# Swaps in a minibinder against UPF0178 protein E7547_10240

Our target was the UPF0178 protein E7547_10240 from Oscillospiraceae.

Target sequence: MKIIIDADACPVVDIAVGIAKERNLECILVCDNTHFIQKDGAVTVIVDKGADSADCKIANLTEKSDVVITQDYGLAALVLGKGGKALNQNGLIYTDANIENLLFTRFIGKKERMAGNRTKGPKKRTAQNDADFIKAFNLCLDCN

Starting binder sequence: SDDDDDDTIEELEEKIKILTKQFKKMMKEFLKYLKKYKGGKLSAKDLRDFYDEMEDFGNYLAKLEKQLKKKKAKQ

In silico complex, binder last:
Amino acid sequence: MKIIIDADACPVVDIAVGIAKERNLECILVCDNTHFIQKDGAVTVIVDKGADSADCKIANLTEKSDVVITQDYGLAALVLGKGGKALNQNGLIYTDANIENLLFTRFIGKKERMAGNRTKGPKKRTAQNDADFIKAFNLCLDCN
Amino acid sequence: SDDDDDDTIEELEEKIKILTKQFKKMMKEFLKYLKKYKGGKLSAKDLRDFYDEMEDFGNYLAKLEKQLKKKKAKQ
Repeated sequence: MKIIIDADACPVVDIAVGIAKERNLECILVCDNTHFIQKDGAVTVIVDKGADSADCKIANLTEKSDVVITQDYGLAALVLGKGGKALNQNGLIYTDANIENLLFTRFIGKKERMAGNRTKGPKKRTAQNDADFIKAFNLCLDCN
Repeated sequence: SDDDDDDTIEELEEKIKILTKQFKKMMKEFLKYLKKYKGGKLSAKDLRDFYDEMEDFGNYLAKLEKQLKKKKAKQ
């Protein structure tokens, strides 16, 4: 079992690498050549923009029982198809059972989320966002 | 965008209703493609390409809903 991080714009890299180190798990950071990220306890894989997408590289690296951290629903579907687990930076665990509803909510059902969230976008992470991620990530790792 | 500017509220509501049904069908087809991918009968690229088309359609639908909201606010 290894951890693969879609590292571009991922706010939980340090948390995920820290947990991977504590559990003695292999951790791979996949990023493009414009945003190089290097962390102690993880191996960085750089993807050239022109040849392969980071998504296809992550899908090819993904094996059964691997855990992938990503915000991208398309990549999440590819990981699920490989028998891997996928979650986002806020503790959302992607499953075959929820993917249809997640797509619906993203594109059609967004209206319910508009109440009171007008003042500014969720640019600023909170301690609760990190706690939700940690809980979900540990759940994914424990269930393998 | 260009073809939606002159739509009445009623025309836009009917368009959104029809396209929402089409998008739901597209999401169900995506799940069938995902199953083929899991069975080794579809490449990662083909699944990704389908998802990207579905995402583009969904974004267009979201744009239409935003336009409808604007037109209703001007009533």

All the structures and binding effects here were predicted by a model, so please don't take them as experimental findings.

## F to H at position 30, Y to M at 51, E to K at 55

Carrying these three swaps, the binder was predicted to be severely impaired in binding relative to the starting design, which stayed the current lead. Binder F30 had rested against target A77 and L103, binder Y51 against target Y73, G74 and L103, and binder E55 had formed a salt bridge with target R106. The mutant could not be placed reliably. Altered rings and a reversed charge were all plausible culprits.

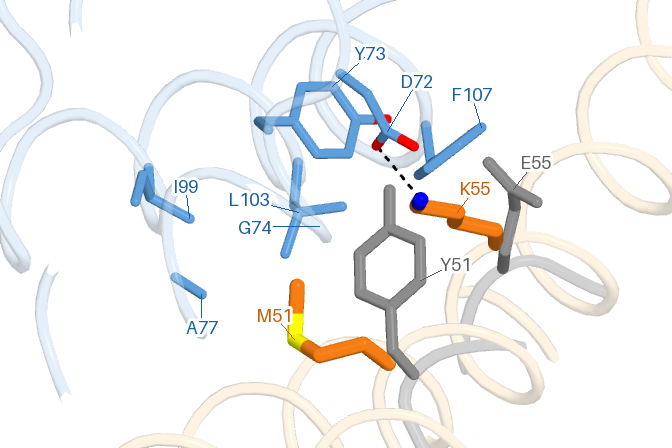
Y to M at position 51 and E to K at 55, with old side chains gray, new ones orange and target residues, including Y73, L103 and F107, blue. Dashes in these pictures mark polar contacts in a single prediction; some don't hold up in repeat predictions, and the text doesn't count them.

## Y to F at position 37, E to Y at 65

We examined binding for this double mutant, and the prediction was rough parity with the current lead, which stayed. Without a hydroxyl, binder F37 lost the hydrogen bond to the backbone of target L78, but still met L78 and G81 and added K82. Binder Y65 leaned on target K111 where glutamate had made a salt bridge. Neither polar link appeared essential.

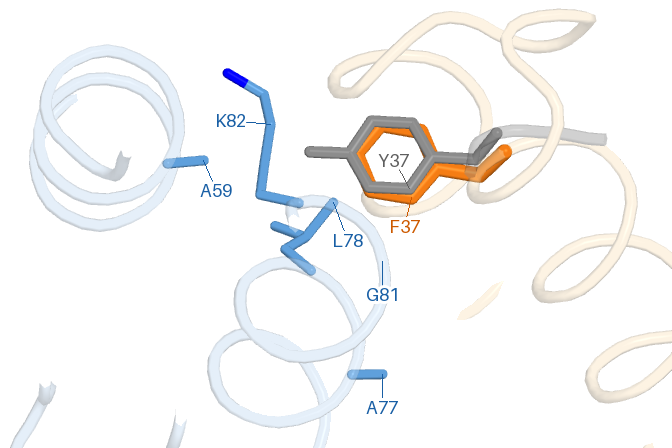
Y to F at position 37, with target L78, G81 and K82.

## E to Y at position 65

E to Y at position 65, applied alone, yielded a binder predicted to be about equivalent to the current lead, and was not kept. The salt bridge to target K111 gave way to contact with target R113, again suggesting that this charge pair was replaceable.

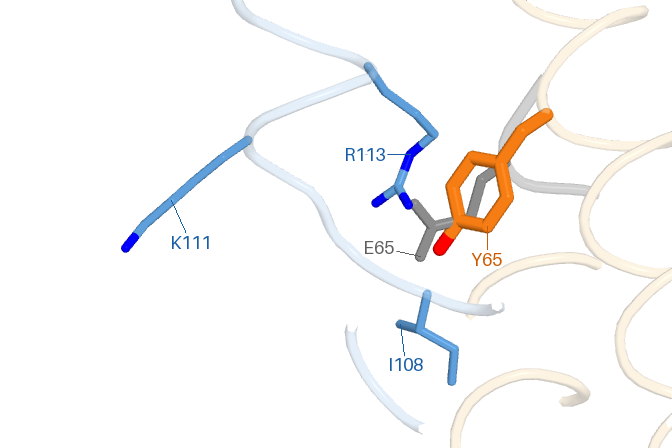
E to Y at position 65, with target I108, K111 and R113.

## M to L at position 27, A to D at 62

Together, these swaps were favorable for predicted binding, and the mutant became the current lead. In the binder's second helix, L27 kept methionine's contacts with target L103 and F104 and added E100. In the third helix, D62 just grazed target K110, where alanine had had no steady partner. Elsewhere, binder Y37 reached target K82, and binder E65 lost its salt bridge. Leucine, less flexible than methionine, may have suited the hydrophobic patch, but neither swap was tested alone.

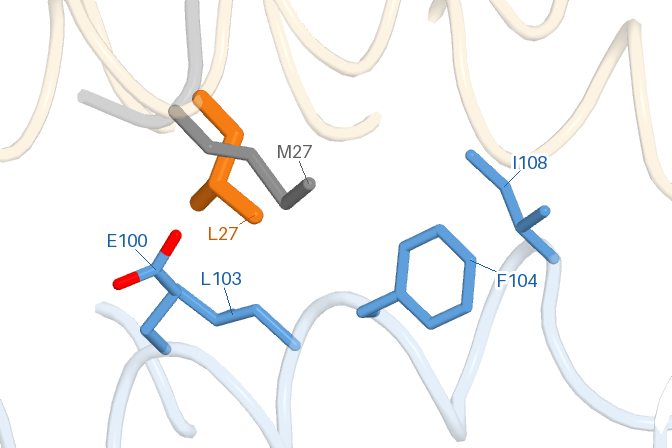
M to L at position 27, with target E100, L103 and F104.

## L to R at position 47, R to N at 48, Y to E at 51

This triple mutant, assessed against the target, showed a large loss in predicted affinity and was dropped. Binder L47 and R48 had covered target L78, with R48 also pairing with target D55 and D72. No dependable complex emerged for the mutant. Presumably it was costly to put charges where leucine and tyrosine had met hydrophobic surface.

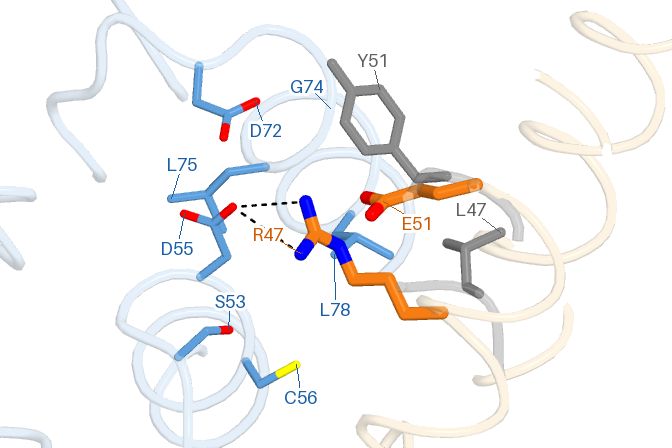
L to R at position 47 and Y to E at 51, with target D55, D72, G74 and L78.

## Y to F at position 51, E to D at 65

Here was the call for this pair: predicted binding was essentially flat, and the current lead stayed. Binder F51 met target Y73, G74 and L103 just as tyrosine had, suggesting that the ring mattered more than its hydroxyl. The shorter binder D65 lost touch with target K111, while binder K45 gained a salt bridge to target D52.

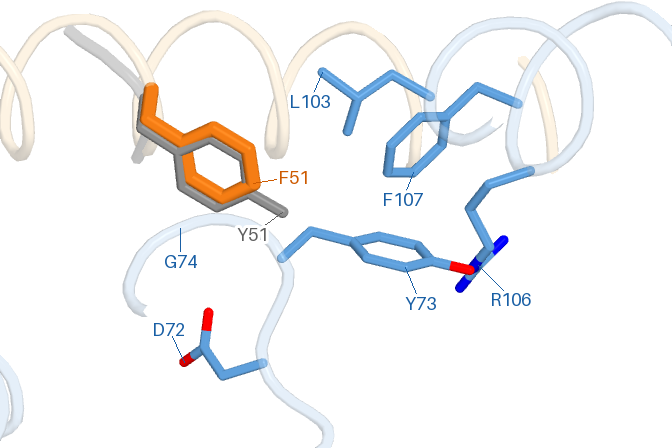
Y to F at position 51, with target Y73, G74 and L103.

## L to V at position 47

Carrying L to V at position 47, the binder was about unchanged in predicted binding, so the swap was not retained. Valine reached target L78 as leucine had. Apparently a smaller hydrophobic side chain sufficed at this point on the third helix.

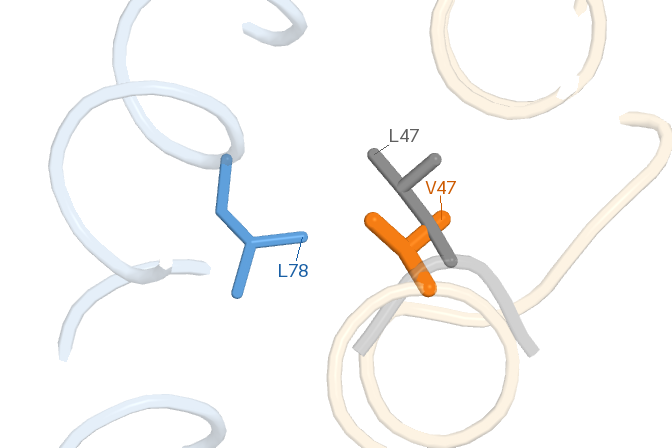
L to V at position 47, with target L78.

## Y to I at position 51, L to W at 61

For this double mutant, the computed binding result was a heavy loss relative to the current lead, which stood. Binder Y51 had lain against target Y73, G74 and L103, whereas binder L61 had only brushed target I108. The mutant had no trustworthy placement. Branched isoleucine may have been a poor substitute for a flat ring, though tryptophan's bulk could also have hurt.

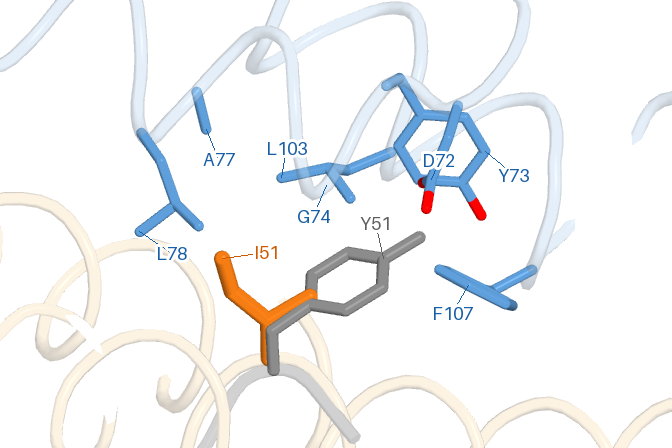
Y to I at position 51, with target Y73, G74 and L103.

## F to M at position 23, L to M at 42, L to A at 47

These swaps yielded a binder predicted to be tighter, and all three went forward in the new current lead. Binder M23 kept phenylalanine's contacts with target F107 and I108, binder A47 only skimmed target L78, and loop position 42 had no steady contact before or after.

Meanwhile, binder Y51 and M54 gained target F107, binder R48 gained target C56, and binder K24 left target F104. Slimmer side chains may have let the helices settle differently, but we could not credit any one swap.

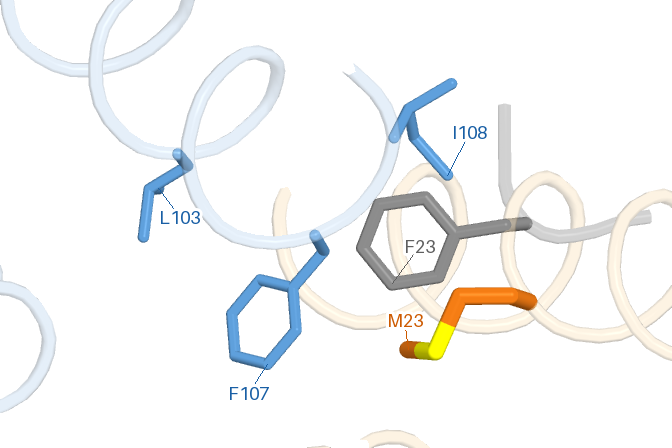
F to M at position 23, with target L103, F107 and I108.

## R to M at position 48

R to M at position 48 was favorable for predicted binding and joined the current lead. Methionine gave up arginine's salt bridges with target D55 and D72 and its contact with C56, but stayed against D55 and L78. Binder A47 now settled onto target L78, while binder Y37 lost its hydrogen bond there.

How could losing salt bridges help? Burying a charge means stripping away its water, and a nonpolar chain beside target L78 may have avoided that cost.

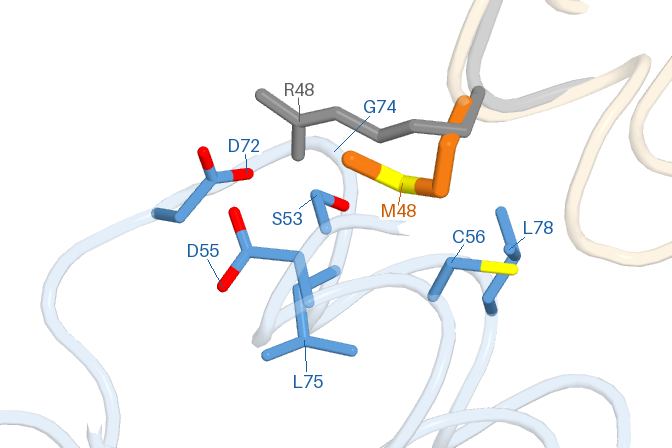
R to M at position 48, with target D55, D72 and L78.

## L to F at position 31, K to R at 38, L to M at 61

Set against the target, this triple mutant showed no real change in predicted affinity and was left behind. Binder F31 kept target E100 and added L103, and binder R38 kept target G81 and added a salt bridge with D96. Binder M61 only grazed target F107 and K111, where leucine had rested on K111. Binder M48 also reached target C56 and G74, yet the added contacts brought no evident benefit.

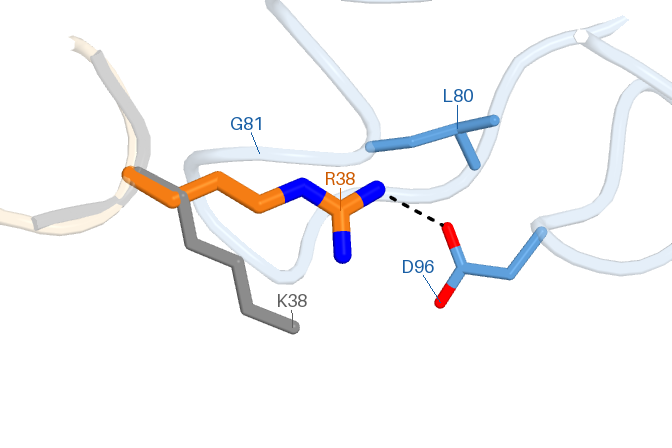
K to R at position 38, with target L80, G81 and D96.

## Y to W at position 37

The call for Y to W at position 37 was that modelled binding stayed about flat, so tyrosine remained. The larger ring kept target L78 and K82, reached A59 and hydrogen-bonded to the L78 backbone. There was evidently room for tryptophan, but the contacts did not explain why it brought no gain.

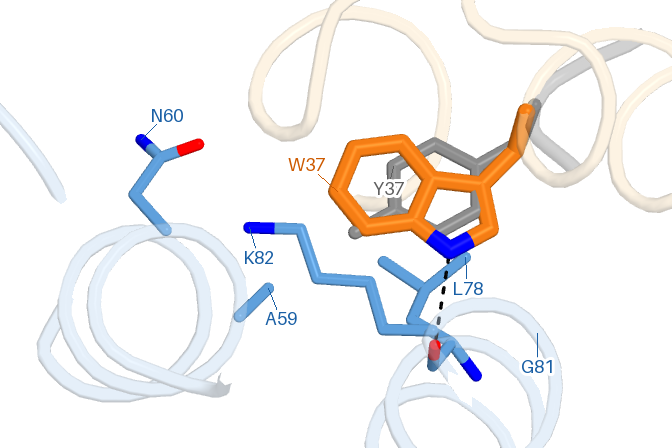
Y to W at position 37, with target A59, L78 and K82.

## F to Q at position 30, K to R at 38

With these two swaps, the binder was greatly impaired in predicted binding, and the current lead held. Binder F30 had pressed on target L103, while polar Q30 found no lasting partner. Binder R38 again paired with target D96. Since that arginine had appeared in a neutral mutant, losing the ring was the likelier cause.

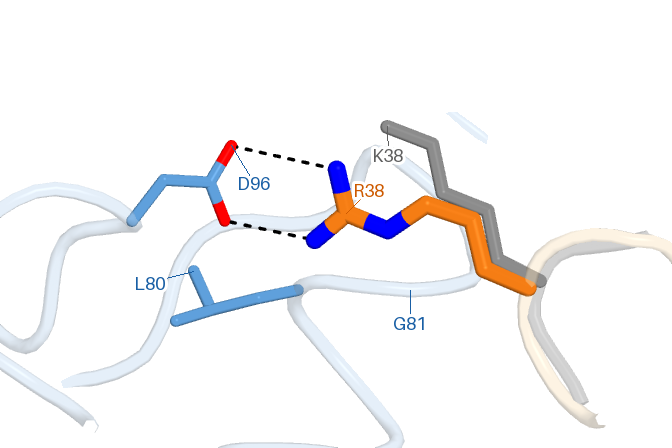
K to R at position 38, beside target L80, G81 and D96.

## D to E at position 62

We examined binding for D to E at position 62, and the computed result was near parity with the current lead, so aspartate stayed. Both acids lay against target M114, and the extra methylene seemed to offer nothing new.

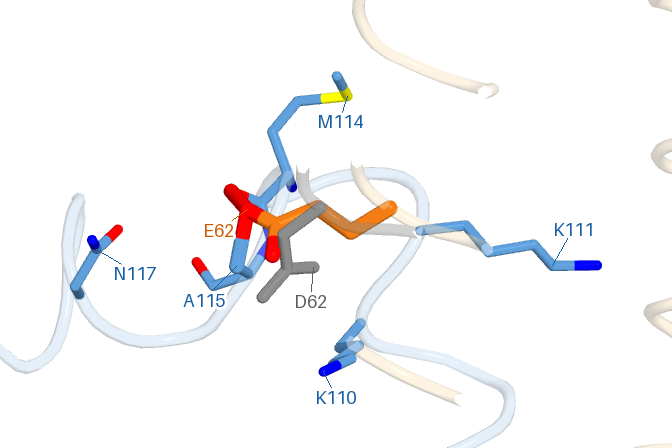
D to E at position 62, with target K110, K111 and M114.

## F to I at position 30

F to I at position 30 yielded a binder predicted to be far looser, and was discarded. Isoleucine, like glutamine, lost target L103 and made no stable contact of its own. So being hydrophobic was not enough: this second-helix position probably needed the reach and shape of the phenyl ring.

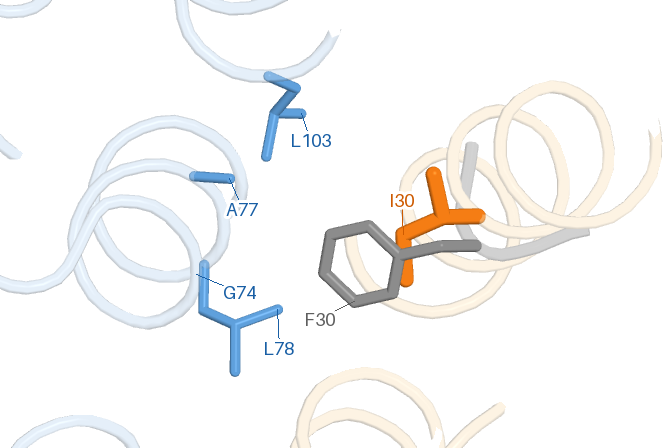
F to I at position 30, with target A77, L78 and L103.

## Y to M at position 51

Y to M at position 51 was strongly unfavorable for predicted binding and was not kept. In the current lead, tyrosine touched target G74 and F107 and hydrogen-bonded to the G74 backbone. Methionine touched both, plus target L103, but lacked that bond, and the binder shifted. Despite new contacts with target E100 and F104, binder F30 came off target L103 and binder Y37 off target L78. As phenylalanine had been tolerated earlier, the ring was probably what held the binder in register.

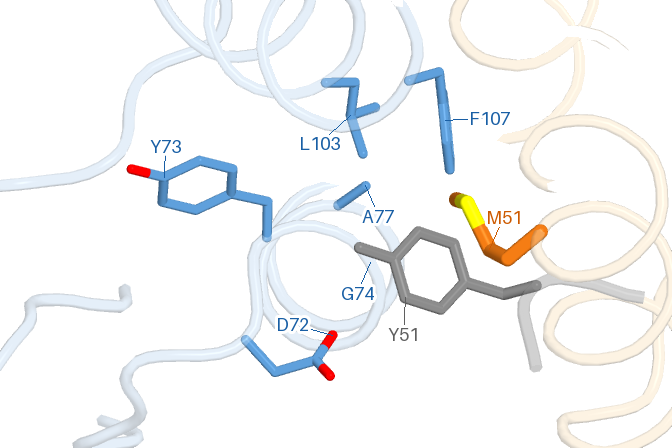
Y to M at position 51, with target G74, L103 and F107.

## A to F at position 44, L to V at 61

This double mutant, judged against the target, showed a steep loss in predicted affinity and was set aside. Binder A44 had lightly touched target C56, A59, N60 and L78. Phenylalanine pressed on target A59, L78 and K82, and binder A47 lost its hold on L78. Binder V61 kept leucine's contact with target K111. Crowding at position 44 seemed the likelier problem, although it was not isolated.

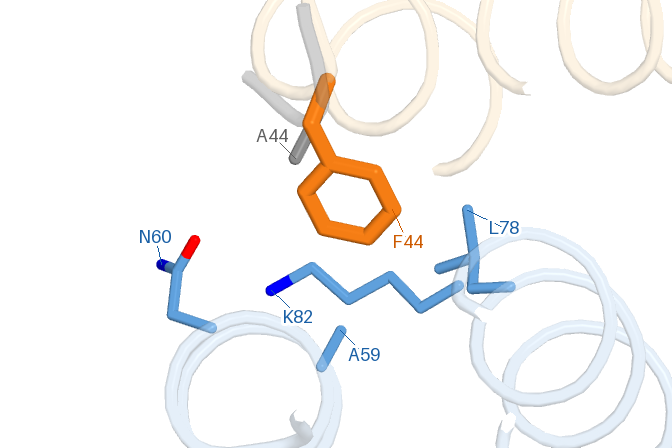
A to F at position 44, with the old binder laid onto the new pose, beside target A59, L78 and K82.

## M to Y at position 23

Here was the call for M to Y at position 23: predicted binding was down, and methionine stayed. Tyrosine kept target F107 but lost I108. Binder K24 also lost target I108, and binder Y51 and M54 lost target F107. That fitted the earlier picture with phenylalanine here, so a rigid ring may have kept its neighbours from closing around F107.

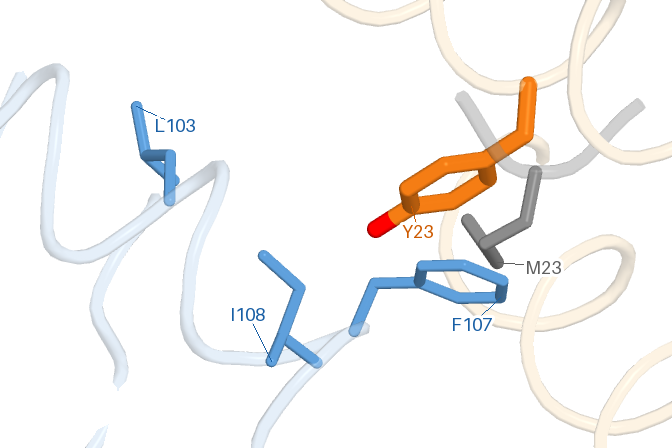
M to Y at position 23, with target L103, F107 and I108.

## L to F at position 27

Carrying L to F at position 27, the binder was essentially unchanged in predicted binding, and leucine remained. Phenylalanine kept target L103 and F104 and gained I108, but binder M23 lost that same residue, and binder E55 came near the like-charged target D72. Gains and costs may have cancelled.

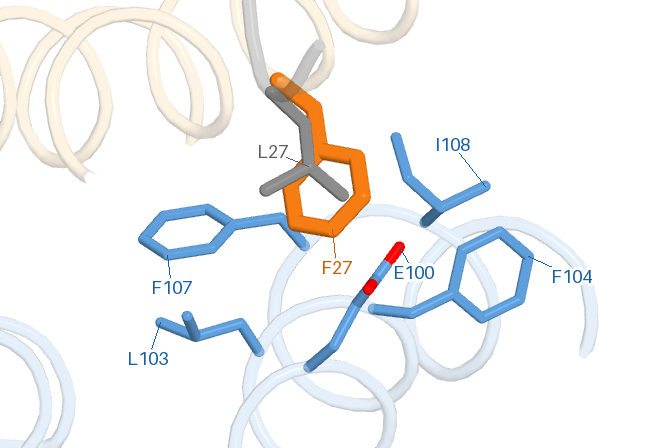
L to F at position 27, with target L103, F104 and I108.

## What this target wanted from a binder

The best design combined F to M at position 23, M to L at 27, L to M at 42, L to A at 47, R to M at 48 and A to D at 62. It was predicted to bind far better than the start, with a confidently modelled interface.

Final binder sequence: SDDDDDDTIEELEEKIKILTKQMKKMLKEFLKYLKKYKGGKMSAKDAMDFYDEMEDFGNYLDKLEKQLKKKKAKQ

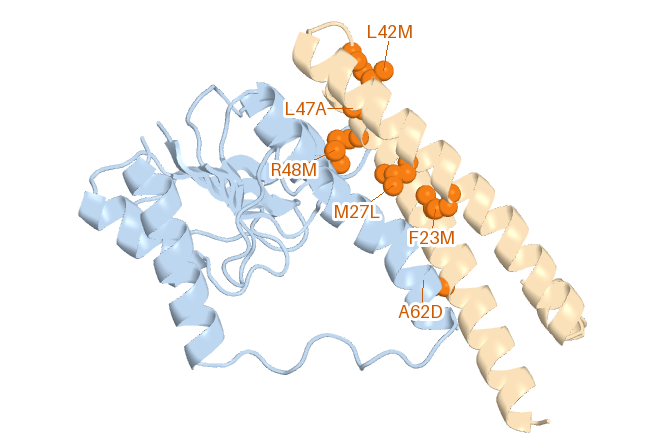
The final complex, with the target pale blue, the binder pale orange and side chains that differ from the start as orange spheres.

So what should we take home? The predictions favored a largely hydrophobic face on the binder's second and third helices, covering target L78, L103, F104, F107 and I108. Its apparent anchors were phenylalanine at binder position 30 and an aromatic ring at 51. Around them, the predictions favored methionine at 23, leucine or phenylalanine at 27, and methionine over arginine at 48. Binder position 37 accepted different aromatics, 47 accepted small nonpolar residues, and 62 and 65 tolerated the swaps tried.

The predictions argued against replacing either anchor with a nonaromatic side chain and against tyrosine at 23. Less certainly, since those swaps came in combinations, they disfavored bulk at 44, charge at 47, and reversing the charge of binder E55 opposite target R106. Overall, they favored well-fitted nonpolar packing over additional salt bridges.